A histidine on a loop, next to a helix bearing both acidic and hydrophobic side chains, was the most distinctive residue of this site on a UspA domain-containing protein from Staphylococcaceae. The design set against it was a helical minibinder of 75 residues. All structures and changes in binding described here were predicted by computation, and none was observed experimentally.

Target sequence, possibly a single domain of the protein: MYKKILLAYDFDNSFNNVPKELENLTNGVENAEVTVFNVIPESELETSVRYDNKHFEDLANEKNEVLSPFIQQLEALDLTVTVKFSAGYIKQAILTEVKENAYDIIVMSNTREKSDIKNILGNVTHKIASNVDIPVLIVN

Starting binder sequence: DIYEAFIAAASAASDDAGYPDSVEDVKKSVSKMSESQKNILRDLAFVKFIRENKGNVSSEEAEEFRKIAKWYLNQ

This is the structural model for those sequences.
């Protein structure tokens, strides 16, 4: 049923429960495609350029290496995985990606890696769910 | 026009980085820059472009902007 999936990845949340949910979503779907989409905040890019001499491609490569174990988990589920990086304002970049590309569903995580605040829908997650025409699955 | 947007963003980024502002000829300014200055200008211009558009930049526009910046600064 869901063939083209946008996984809005961020490094501030846990994605440990996401592979199981993606397996459930794609059960019986031939050649399901997951785009792992990460937005580099424009302020992070500015800091990296000014102080670390790291450019967009350097940051994207570093983040891609951090993602590698997670990507391998998804590929082991026979999913076709594409990793895509953009830069900008996180909410606007996700909304623009959904507007410009035909995805069947957005998957997001709402489990903070370093927060004691549990089961509270984050501001970005809420804004995305309120502003798109396709289903949004929020994994806790 | 992404090229014109790059020229405007590059001018703003050059001024912000403390390079001489050349409102009518960014190309002249770029030709005087070190490789380090060009590297800073490339992605700082991209940041300026994102901010000027209040983040309303598509993936395709962002990629085109970065390609134009790389091409221009390597001339």
């Amino acid at each position: 049923m869901y063939k083209k999936i946008l996984l809005a990845y961020d490094f501030d949340n846990s994605f440990n429960n996401v592979p199981k949910e993606l397996e459930n979503l794609t059960n019986g779907v031939e050649n399901a495609e997951v785009t792992v989409f990460n937005v580099i905040p424009e302020s992070e890019l500015e800091t990296s350029v000014r102080y670390d001499n790291k450019h967009f491609e350097d940051l994207a490569n570093e983040k891609n290496e951090v993602l590698s174990p997670f990507i391998q988990q998804l590929e082991a589920l026979d999913l076709t995985v594409t990793v895509k990086f953009s830069a900008g304002y996180i909410k606007q970049a996700i909304l623009t990606e959904v507007k410009e590309n035909a995805y069947d569903i957005i998957v997001m995580s709402n489990t903070r890696e370093k927060s004691d605040i549990k089961n509270i829908l984050g501001n970005v997650t809420h804004k995305i769910a309120s502003n798109v025409d396709i289903p949004v699955l929020i994994v806790n | 026009d992404i090229y014109e947007a790059f020229i405007a963003a590059a001018s703003a980024a050059s001024d912000d980085a403390g390079y001489p502002d050349s409102v009518e000829d960014v190309k002249k300014s770029v030709s005087k820059m070190s490789e380090s200055q060009k590297n800073i200008l490339r992605d700082l211009a991209f940041v300026k472009f994102i901010r000027e558009n209040k983040g309303n930049v598509s993936s395709e526009e962002a990629e085109e902007f970065r390609k134009i910046a790389k091409w221009y600064l390597n001339q």

The starting binder engaged the target mainly through its third helix, which ran from the target's H55 loop along the helix carrying E42, L45, E46, V49 and R50 to a strand at A87 and G88. Each mutant was built on, and compared with, the best design so far, called the reference. All mutations were in the binder.

## Mutant 1: I40T and A62Q

I40T replaced a third-helix isoleucine resting against target V49, and A62Q lengthened a fourth-helix residue with no stable target contact. The pair was predicted to boost binding and became the reference. T40 still touched V49 but also hydrogen-bonded to target H55 through both side chain and backbone, while Q62 formed hydrogen bonds to target S86 and the backbone of A87. Either set of polar contacts could have supplied the gain.

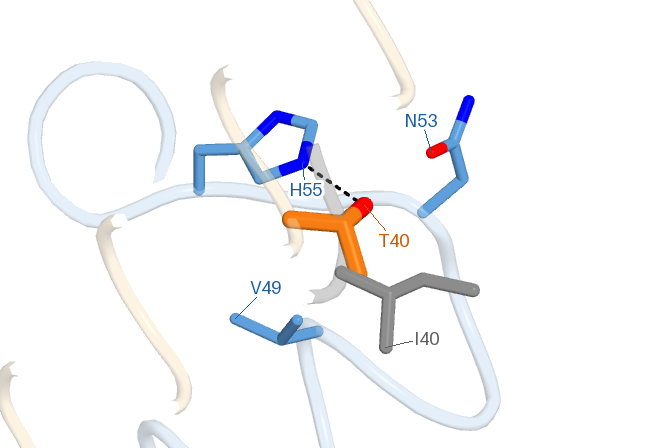
I40T beside target V49, N53 and H55, with the old side chain in gray, the new one in orange and target residues in blue. Throughout, dashed lines are the polar contacts of just the one model drawn; only those that persist from model to model count as bonds in the text.

## Mutant 2: L44Y and S59T

L44Y enlarged a third-helix leucine lying against target V49 and R50, and S59T altered a fourth-helix serine hydrogen-bonded to target K84 and E97. The modelled interaction was essentially unchanged, and neither mutation was kept. Y44 preserved the packing and added a hydrogen bond to R50, whereas T59 bonded to target S86 in place of its former partners. Gains and losses may have cancelled.

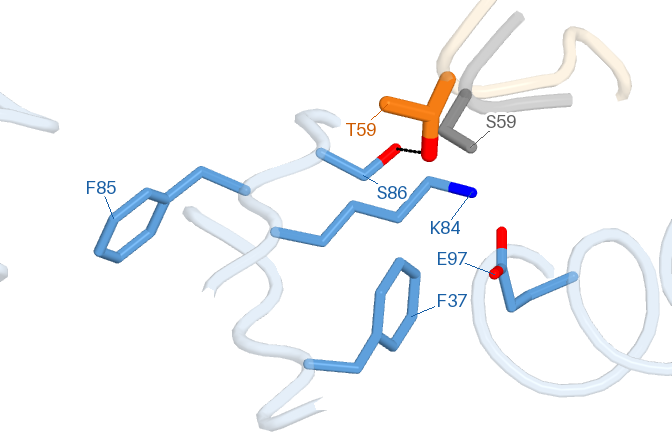
S59T near target K84, S86 and E97.

## Mutant 3: N39I and G55A

N39I changed a third-helix residue in contact with target H55, while G55A added a methyl group to a binder loop that grazed target Y89, Q92 and T96. This mutant ranked far worse. It could not be placed reliably on the target, so no contacts explained the result. A β-branched residue in the helix or lost glycine flexibility in the loop might have been responsible.

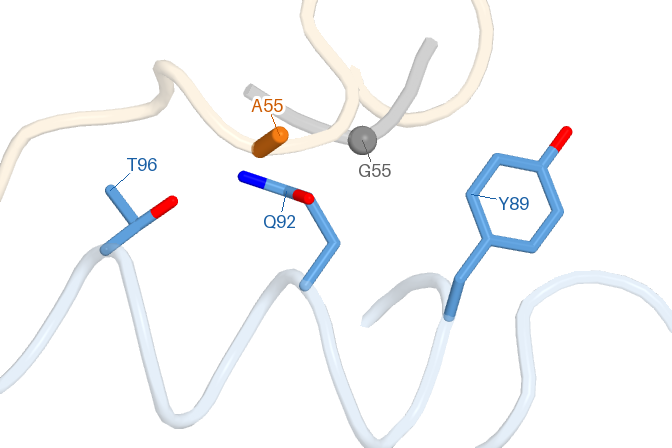
G55A overlaid on the reference pose, near target Y89, Q92 and T96.

## Mutant 4: L44Y and V47A

L44Y, at the contact with target V49 and R50, was now paired with V47A, which shortened a third-helix valine seated against target L45 and E46. The calculation strongly disfavored the combination and gave no dependable binding geometry. Because Y44 had been tolerated in mutant 2, lost packing at position 47 was the likelier cause, although V47A was not tested alone.

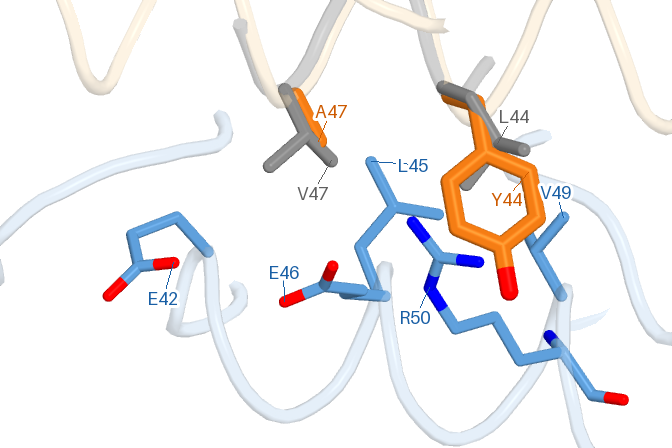
L44Y and V47A overlaid on the reference pose, with target L45, E46, V49 and R50.

## Mutant 5: R51A and K54Y

R51A removed a third-helix arginine that formed salt bridges with target E42 and E46, and K54Y replaced a loop lysine at the fringe of target Y89 and Q92. Together they were predicted to diminish binding sharply, and the binder's position became uncertain. Losing positive charge opposite two glutamates was a plausible reason, but the tyrosine could also have contributed.

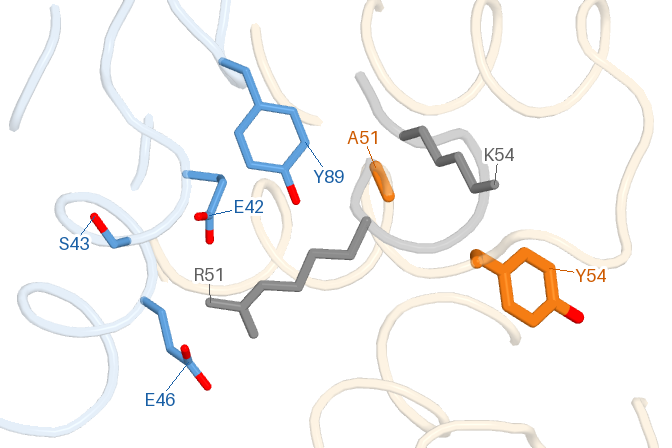
R51A and K54Y overlaid on the reference pose, near target E42, E46 and Y89.

## Mutant 6: V47I and R51Y

V47I enlarged the valine facing target L45 and E46, while R51Y exchanged the arginine bridging target E42 and E46 for an aromatic residue. The modelled interaction became much weaker, with no well-defined complex. Tyrosine could not supply salt bridges, and isoleucine may have crowded the target helix; the two effects were not separable.

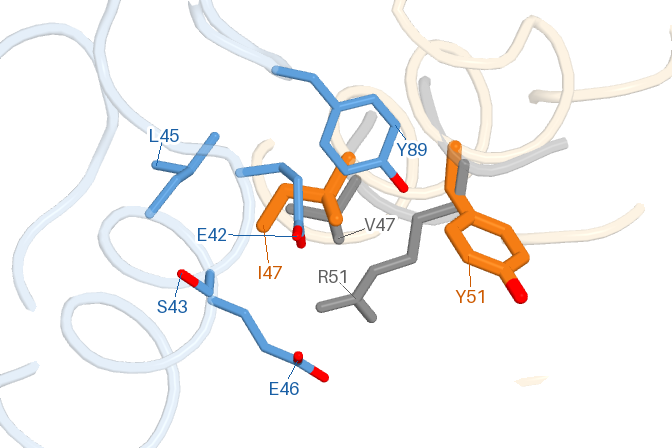
R51Y and V47I overlaid on the reference pose, with target E42, L45 and E46.

## Mutant 7: A13V and T40V

A13V altered a first-helix residue without lasting target contact, and T40V replaced the threonine that touched target V49 and hydrogen-bonded to H55. The modelled interface deteriorated markedly. V40 still met V49 but made no bonds to H55, and binder F46 lost its packing against target L45, F56 and A87. Since valine resembles threonine in shape but lacks its hydroxyl, the missing polar contact was a likely cause.

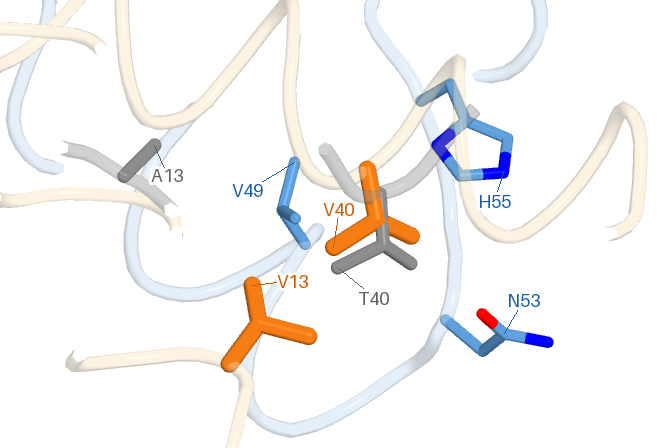
T40V and A13V, shown with target V49, N53 and H55.

## Mutant 8: A13V

A13V was next made alone, again at a position with no steady partner on the target. It ranked better and was carried forward, which identified T40V as the damaging mutation in mutant 7. V13 made no stable target contact either, so the gain had no direct explanation. It may have adjusted how the helices sat: binder S36 and S59 gained backbone hydrogen bonds to target H55 and E100, respectively, and binder I50 reached target Y89, although binder D43 and F46 lost some packing.

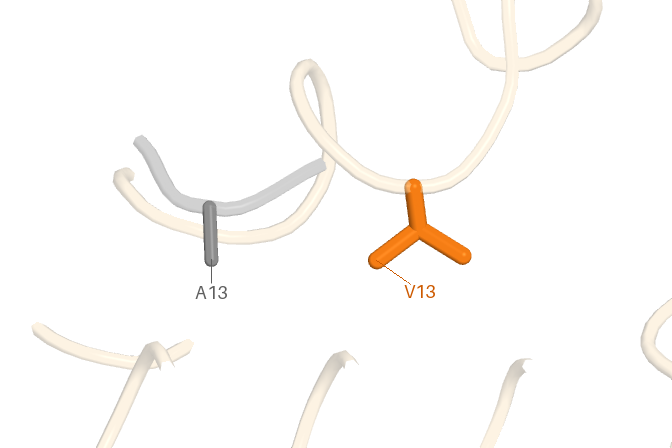
A13V, with the previous binder overlaid on the new pose and no target residue close enough to be drawn.

## Mutant 9: A12Y and D43M

A12Y enlarged a first-helix alanine that only brushed target R50. D43M replaced a third-helix aspartate that lay against target L45 and V49 and hydrogen-bonded to the F56 backbone, close to the like-charged E57. The mutant was heavily disfavored by the calculation and had no reliable placement. Any relief of charge repulsion was apparently outweighed, perhaps by loss of the hydrogen bond or by the tyrosine's bulk.

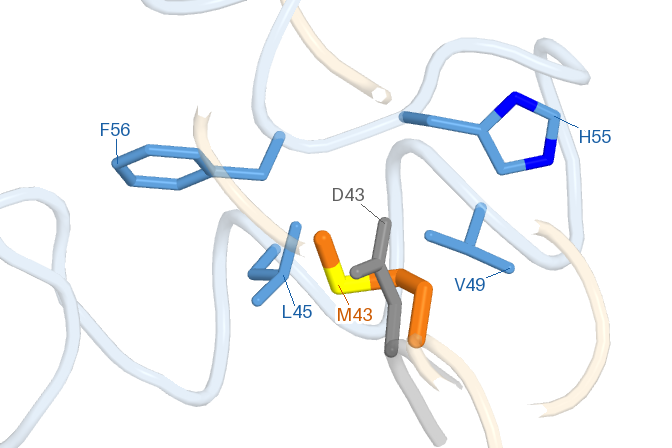
D43M overlaid on the reference pose, among target L45, V49, H55 and F56.

## Mutant 10: N39K and L44V

N39K put a positive charge where asparagine touched target H55, and L44V shortened the leucine spanning target V49 and R50. These mutations were predicted to diminish binding. K39 remained against H55, but V44 reached only R50, and binder D43 and I50 lost contact with target L45 and Y89, respectively. Poorer cover of the hydrophobic V49 may have mattered despite new contacts elsewhere, though an effect of the lysine could not be excluded.

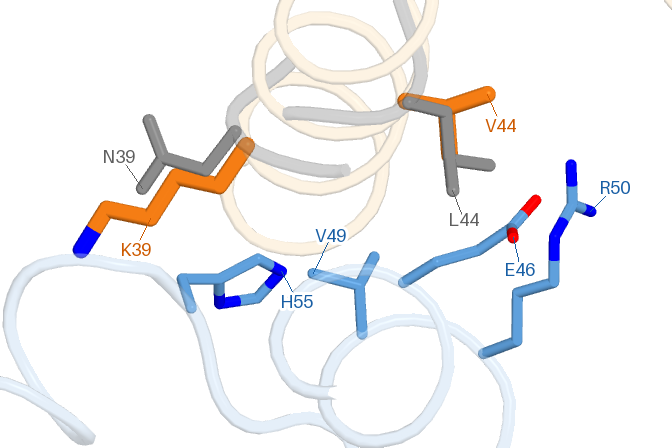
L44V and N39K with target E46, V49, R50 and H55.

## Mutant 11: R51Y and S58Y

R51Y again replaced the partner of target E42 and E46, this time alongside S58Y, at a loop position in marginal contact with target T96 and E100. The design ranked far below the reference, and its binding geometry was unresolved. The repeated loss of the arginine pointed toward its salt bridges, without clearing S58Y.

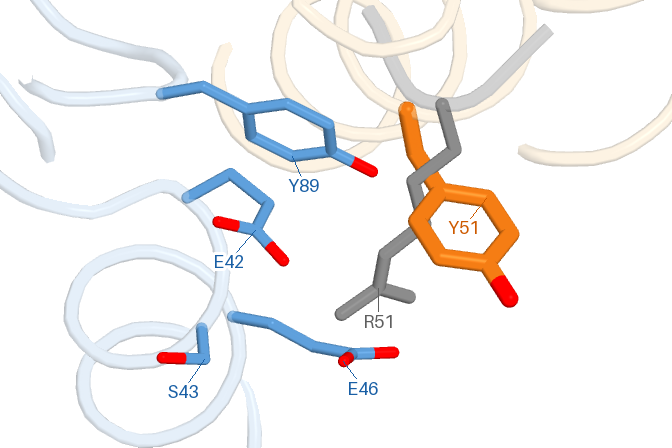
R51Y overlaid on the reference pose, near target E42, S43, E46 and Y89.

## Mutant 12: S36H

S36H replaced a serine early in the third helix that hydrogen-bonded to target N53 and, through its backbone, to H55. The modelled interaction grew weaker. H36 kept a bond to N53 and lay against both loop residues, but the backbone bond to H55 disappeared. The larger ring probably hindered the close approach that serine allowed.

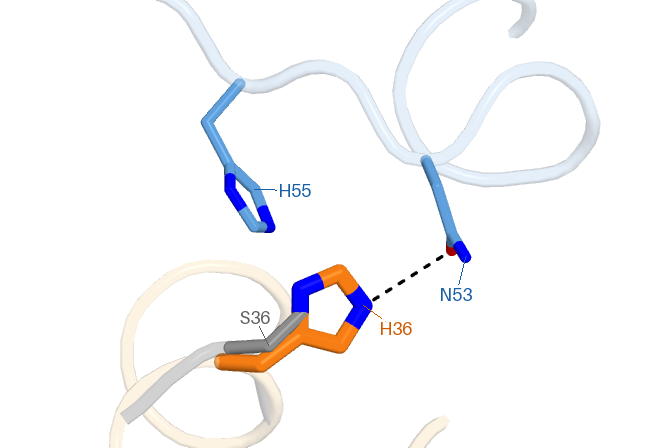
S36H beside target N53 and H55.

## Mutant 13: T40D

T40D placed a carboxylate where threonine contacted target V49 and bonded to H55. The mutant ranked about level with the reference, which retained T40. D40 kept the V49 contact and a side-chain hydrogen bond to H55, although the backbone bonds from binder positions 36 and 40 were lost and packing shifted elsewhere. Taken with the isoleucine and valine results, this suggested that position 40 benefited from a side chain able to hydrogen-bond to the histidine.

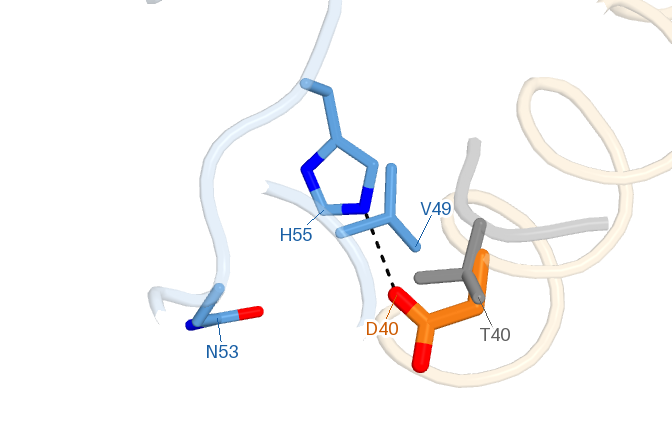
T40D beside target V49, N53 and H55.

## Mutant 14: N39L and F46Y

N39L made the residue against target H55 hydrophobic, and F46Y added a hydroxyl to the third-helix ring resting on target A87. The modelled interface improved, and both mutations entered the reference. L39 and Y46 kept the same partners, while binder I50 gained contact with A87. Leucine may have covered the histidine ring better, or tyrosine may have settled the helix against the strand, but neither was tested alone.

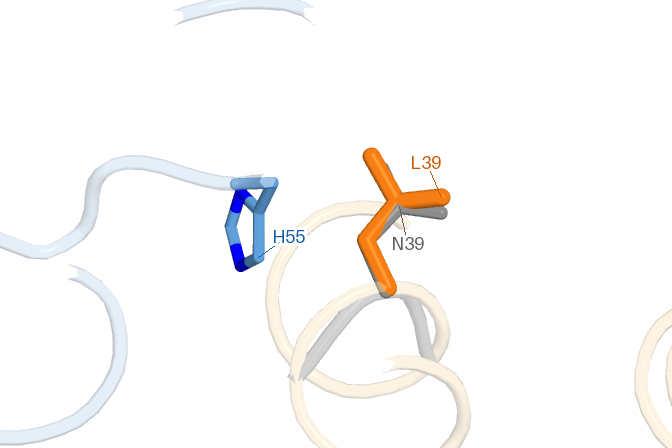
N39L beside target H55.

## Mutant 15: S36N and R51E

S36N enlarged the serine bonded to target N53 and H55, and R51E reversed the charge paired with target E42 and E46. Binding was predicted to diminish greatly, and no trustworthy arrangement of the complex emerged. A glutamate facing two others would be expected to repel them, and the asparagine may also have disturbed the loop contact.

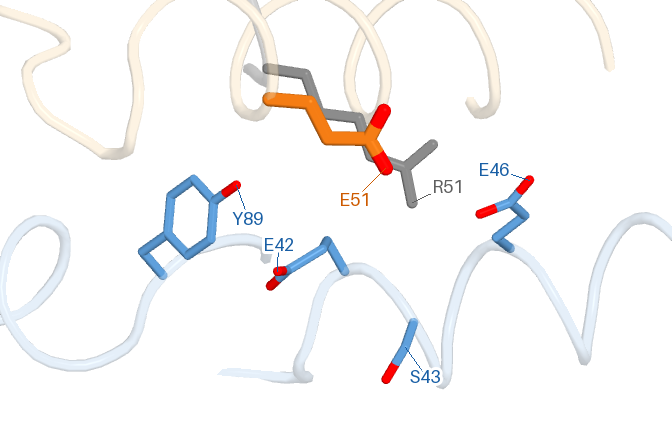
R51E overlaid on the reference pose, near target E42, S43, E46 and Y89.

## Mutant 16: L39V and R51S

L39V shortened the leucine on target H55, while R51S put a small polar residue in place of the arginine bridging target E42 and E46. The calculation disfavored this pair by a wide margin. V39 still touched H55, but S51 only skimmed target E42 and Y89, and binder L44 lost contact with E46. The missing salt bridges offered the most evident explanation, though valine's share was unknown.

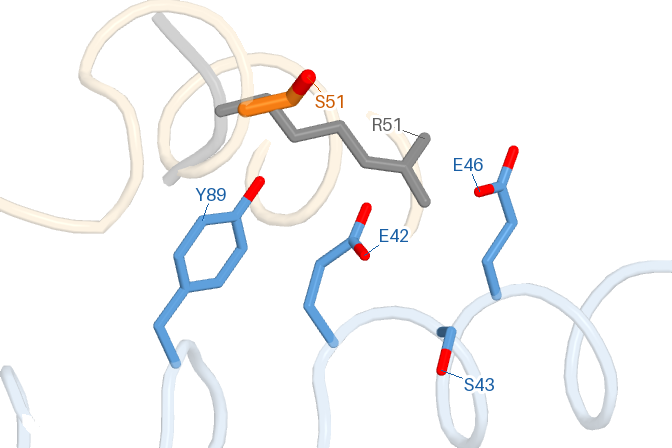
R51S with target E42, S43, E46 and Y89.

## Mutant 17: R51H

R51H changed only the arginine paired with target E42 and E46. It ranked worse. H51 lay against target E42 and Y89 but formed neither salt bridge, and binder L44 and I50 lost contact with target E46 and A87, respectively. Histidine is shorter and mostly uncharged at neutral pH, so this single mutation supported the inference that arginine's reach and charge suited the site.

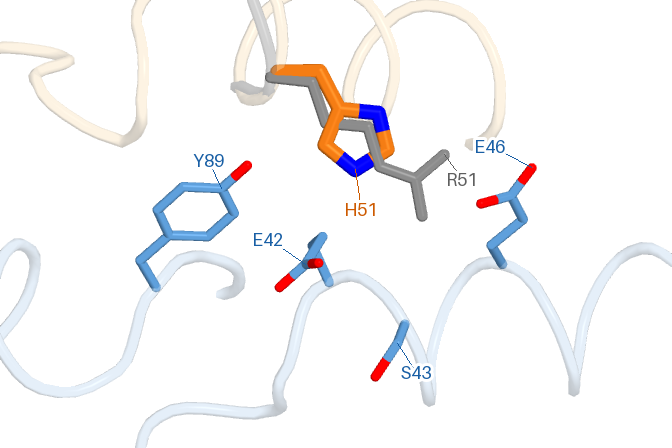
R51H with target E42, S43, E46 and Y89.

## Mutant 18: V47I and G55P

V47I again enlarged the valine on target L45 and E46, now with G55P in the binder loop that skirted target Y89 and Q92. The modelled interface deteriorated severely. I47 kept both partners and P55 remained peripheral. Binder Y46 gained a hydrogen bond to the target A87 backbone, but binder L44, I50 and S59 each lost a contact. Extra bulk at position 47 or a stiffened loop might have shifted the binder.

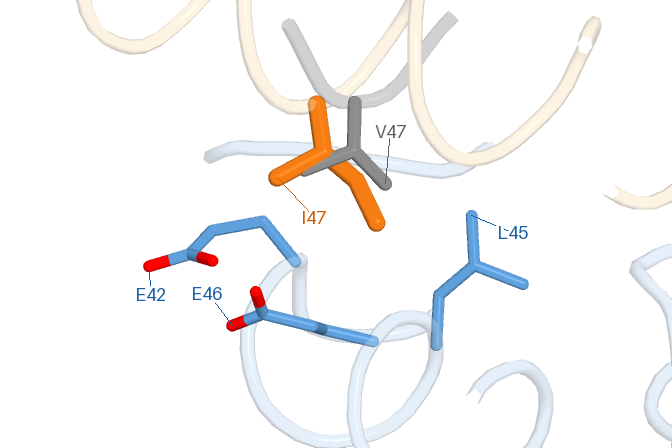
V47I against target E42, L45 and E46.

## The final design and the preferences of the site

Mutant 14 was the best design overall. It carried A13V, N39L, I40T, F46Y and A62Q, and ranked far better than the starting binder, with a confidently predicted interface.

Final binder sequence: DIYEAFIAAASAVSDDAGYPDSVEDVKKSVSKMSESQKLTLRDLAYVKFIRENKGNVSSEEQEEFRKIAKWYLNQ

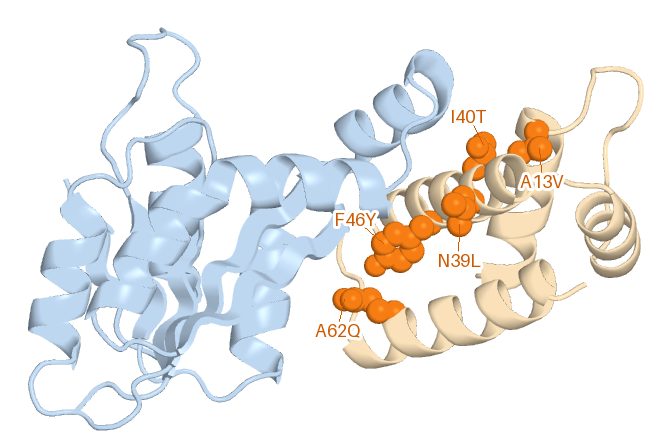
The whole final complex, with the target in pale blue, the binder in pale orange and side chains that differ from the start as orange spheres.

The predictions favored a binder helix with polar anchors at both ends and close packing between them. At the target's H55 loop, they preferred the small S36 to histidine, and a hydrogen-bonding threonine or aspartate at position 40 to valine. At the other end they favored the long, positive R51 opposite target E42 and E46. Every mutant lacking it ranked worse, although only R51H isolated the effect.

Between these anchors, binder D43 bonded to the target F56 backbone and binder R42 paired with target E57. Binder L44 and V47 covered target V49 and L45, and binder I50 lay across target A87 to Y89. L39 and Y46 were favored as a pair, whereas Q62 was never tested alone and had no steady contact in the final model. V13 helped from outside the interface.

The predictions argued most clearly against removing the positive charge at position 51 or the hydrogen-bonding group at position 40. More tentatively, since the evidence came from paired mutations, they argued against shortening L44, resizing V47, replacing D43 or the loop glycine G55, and placing β-branched residues at position 39.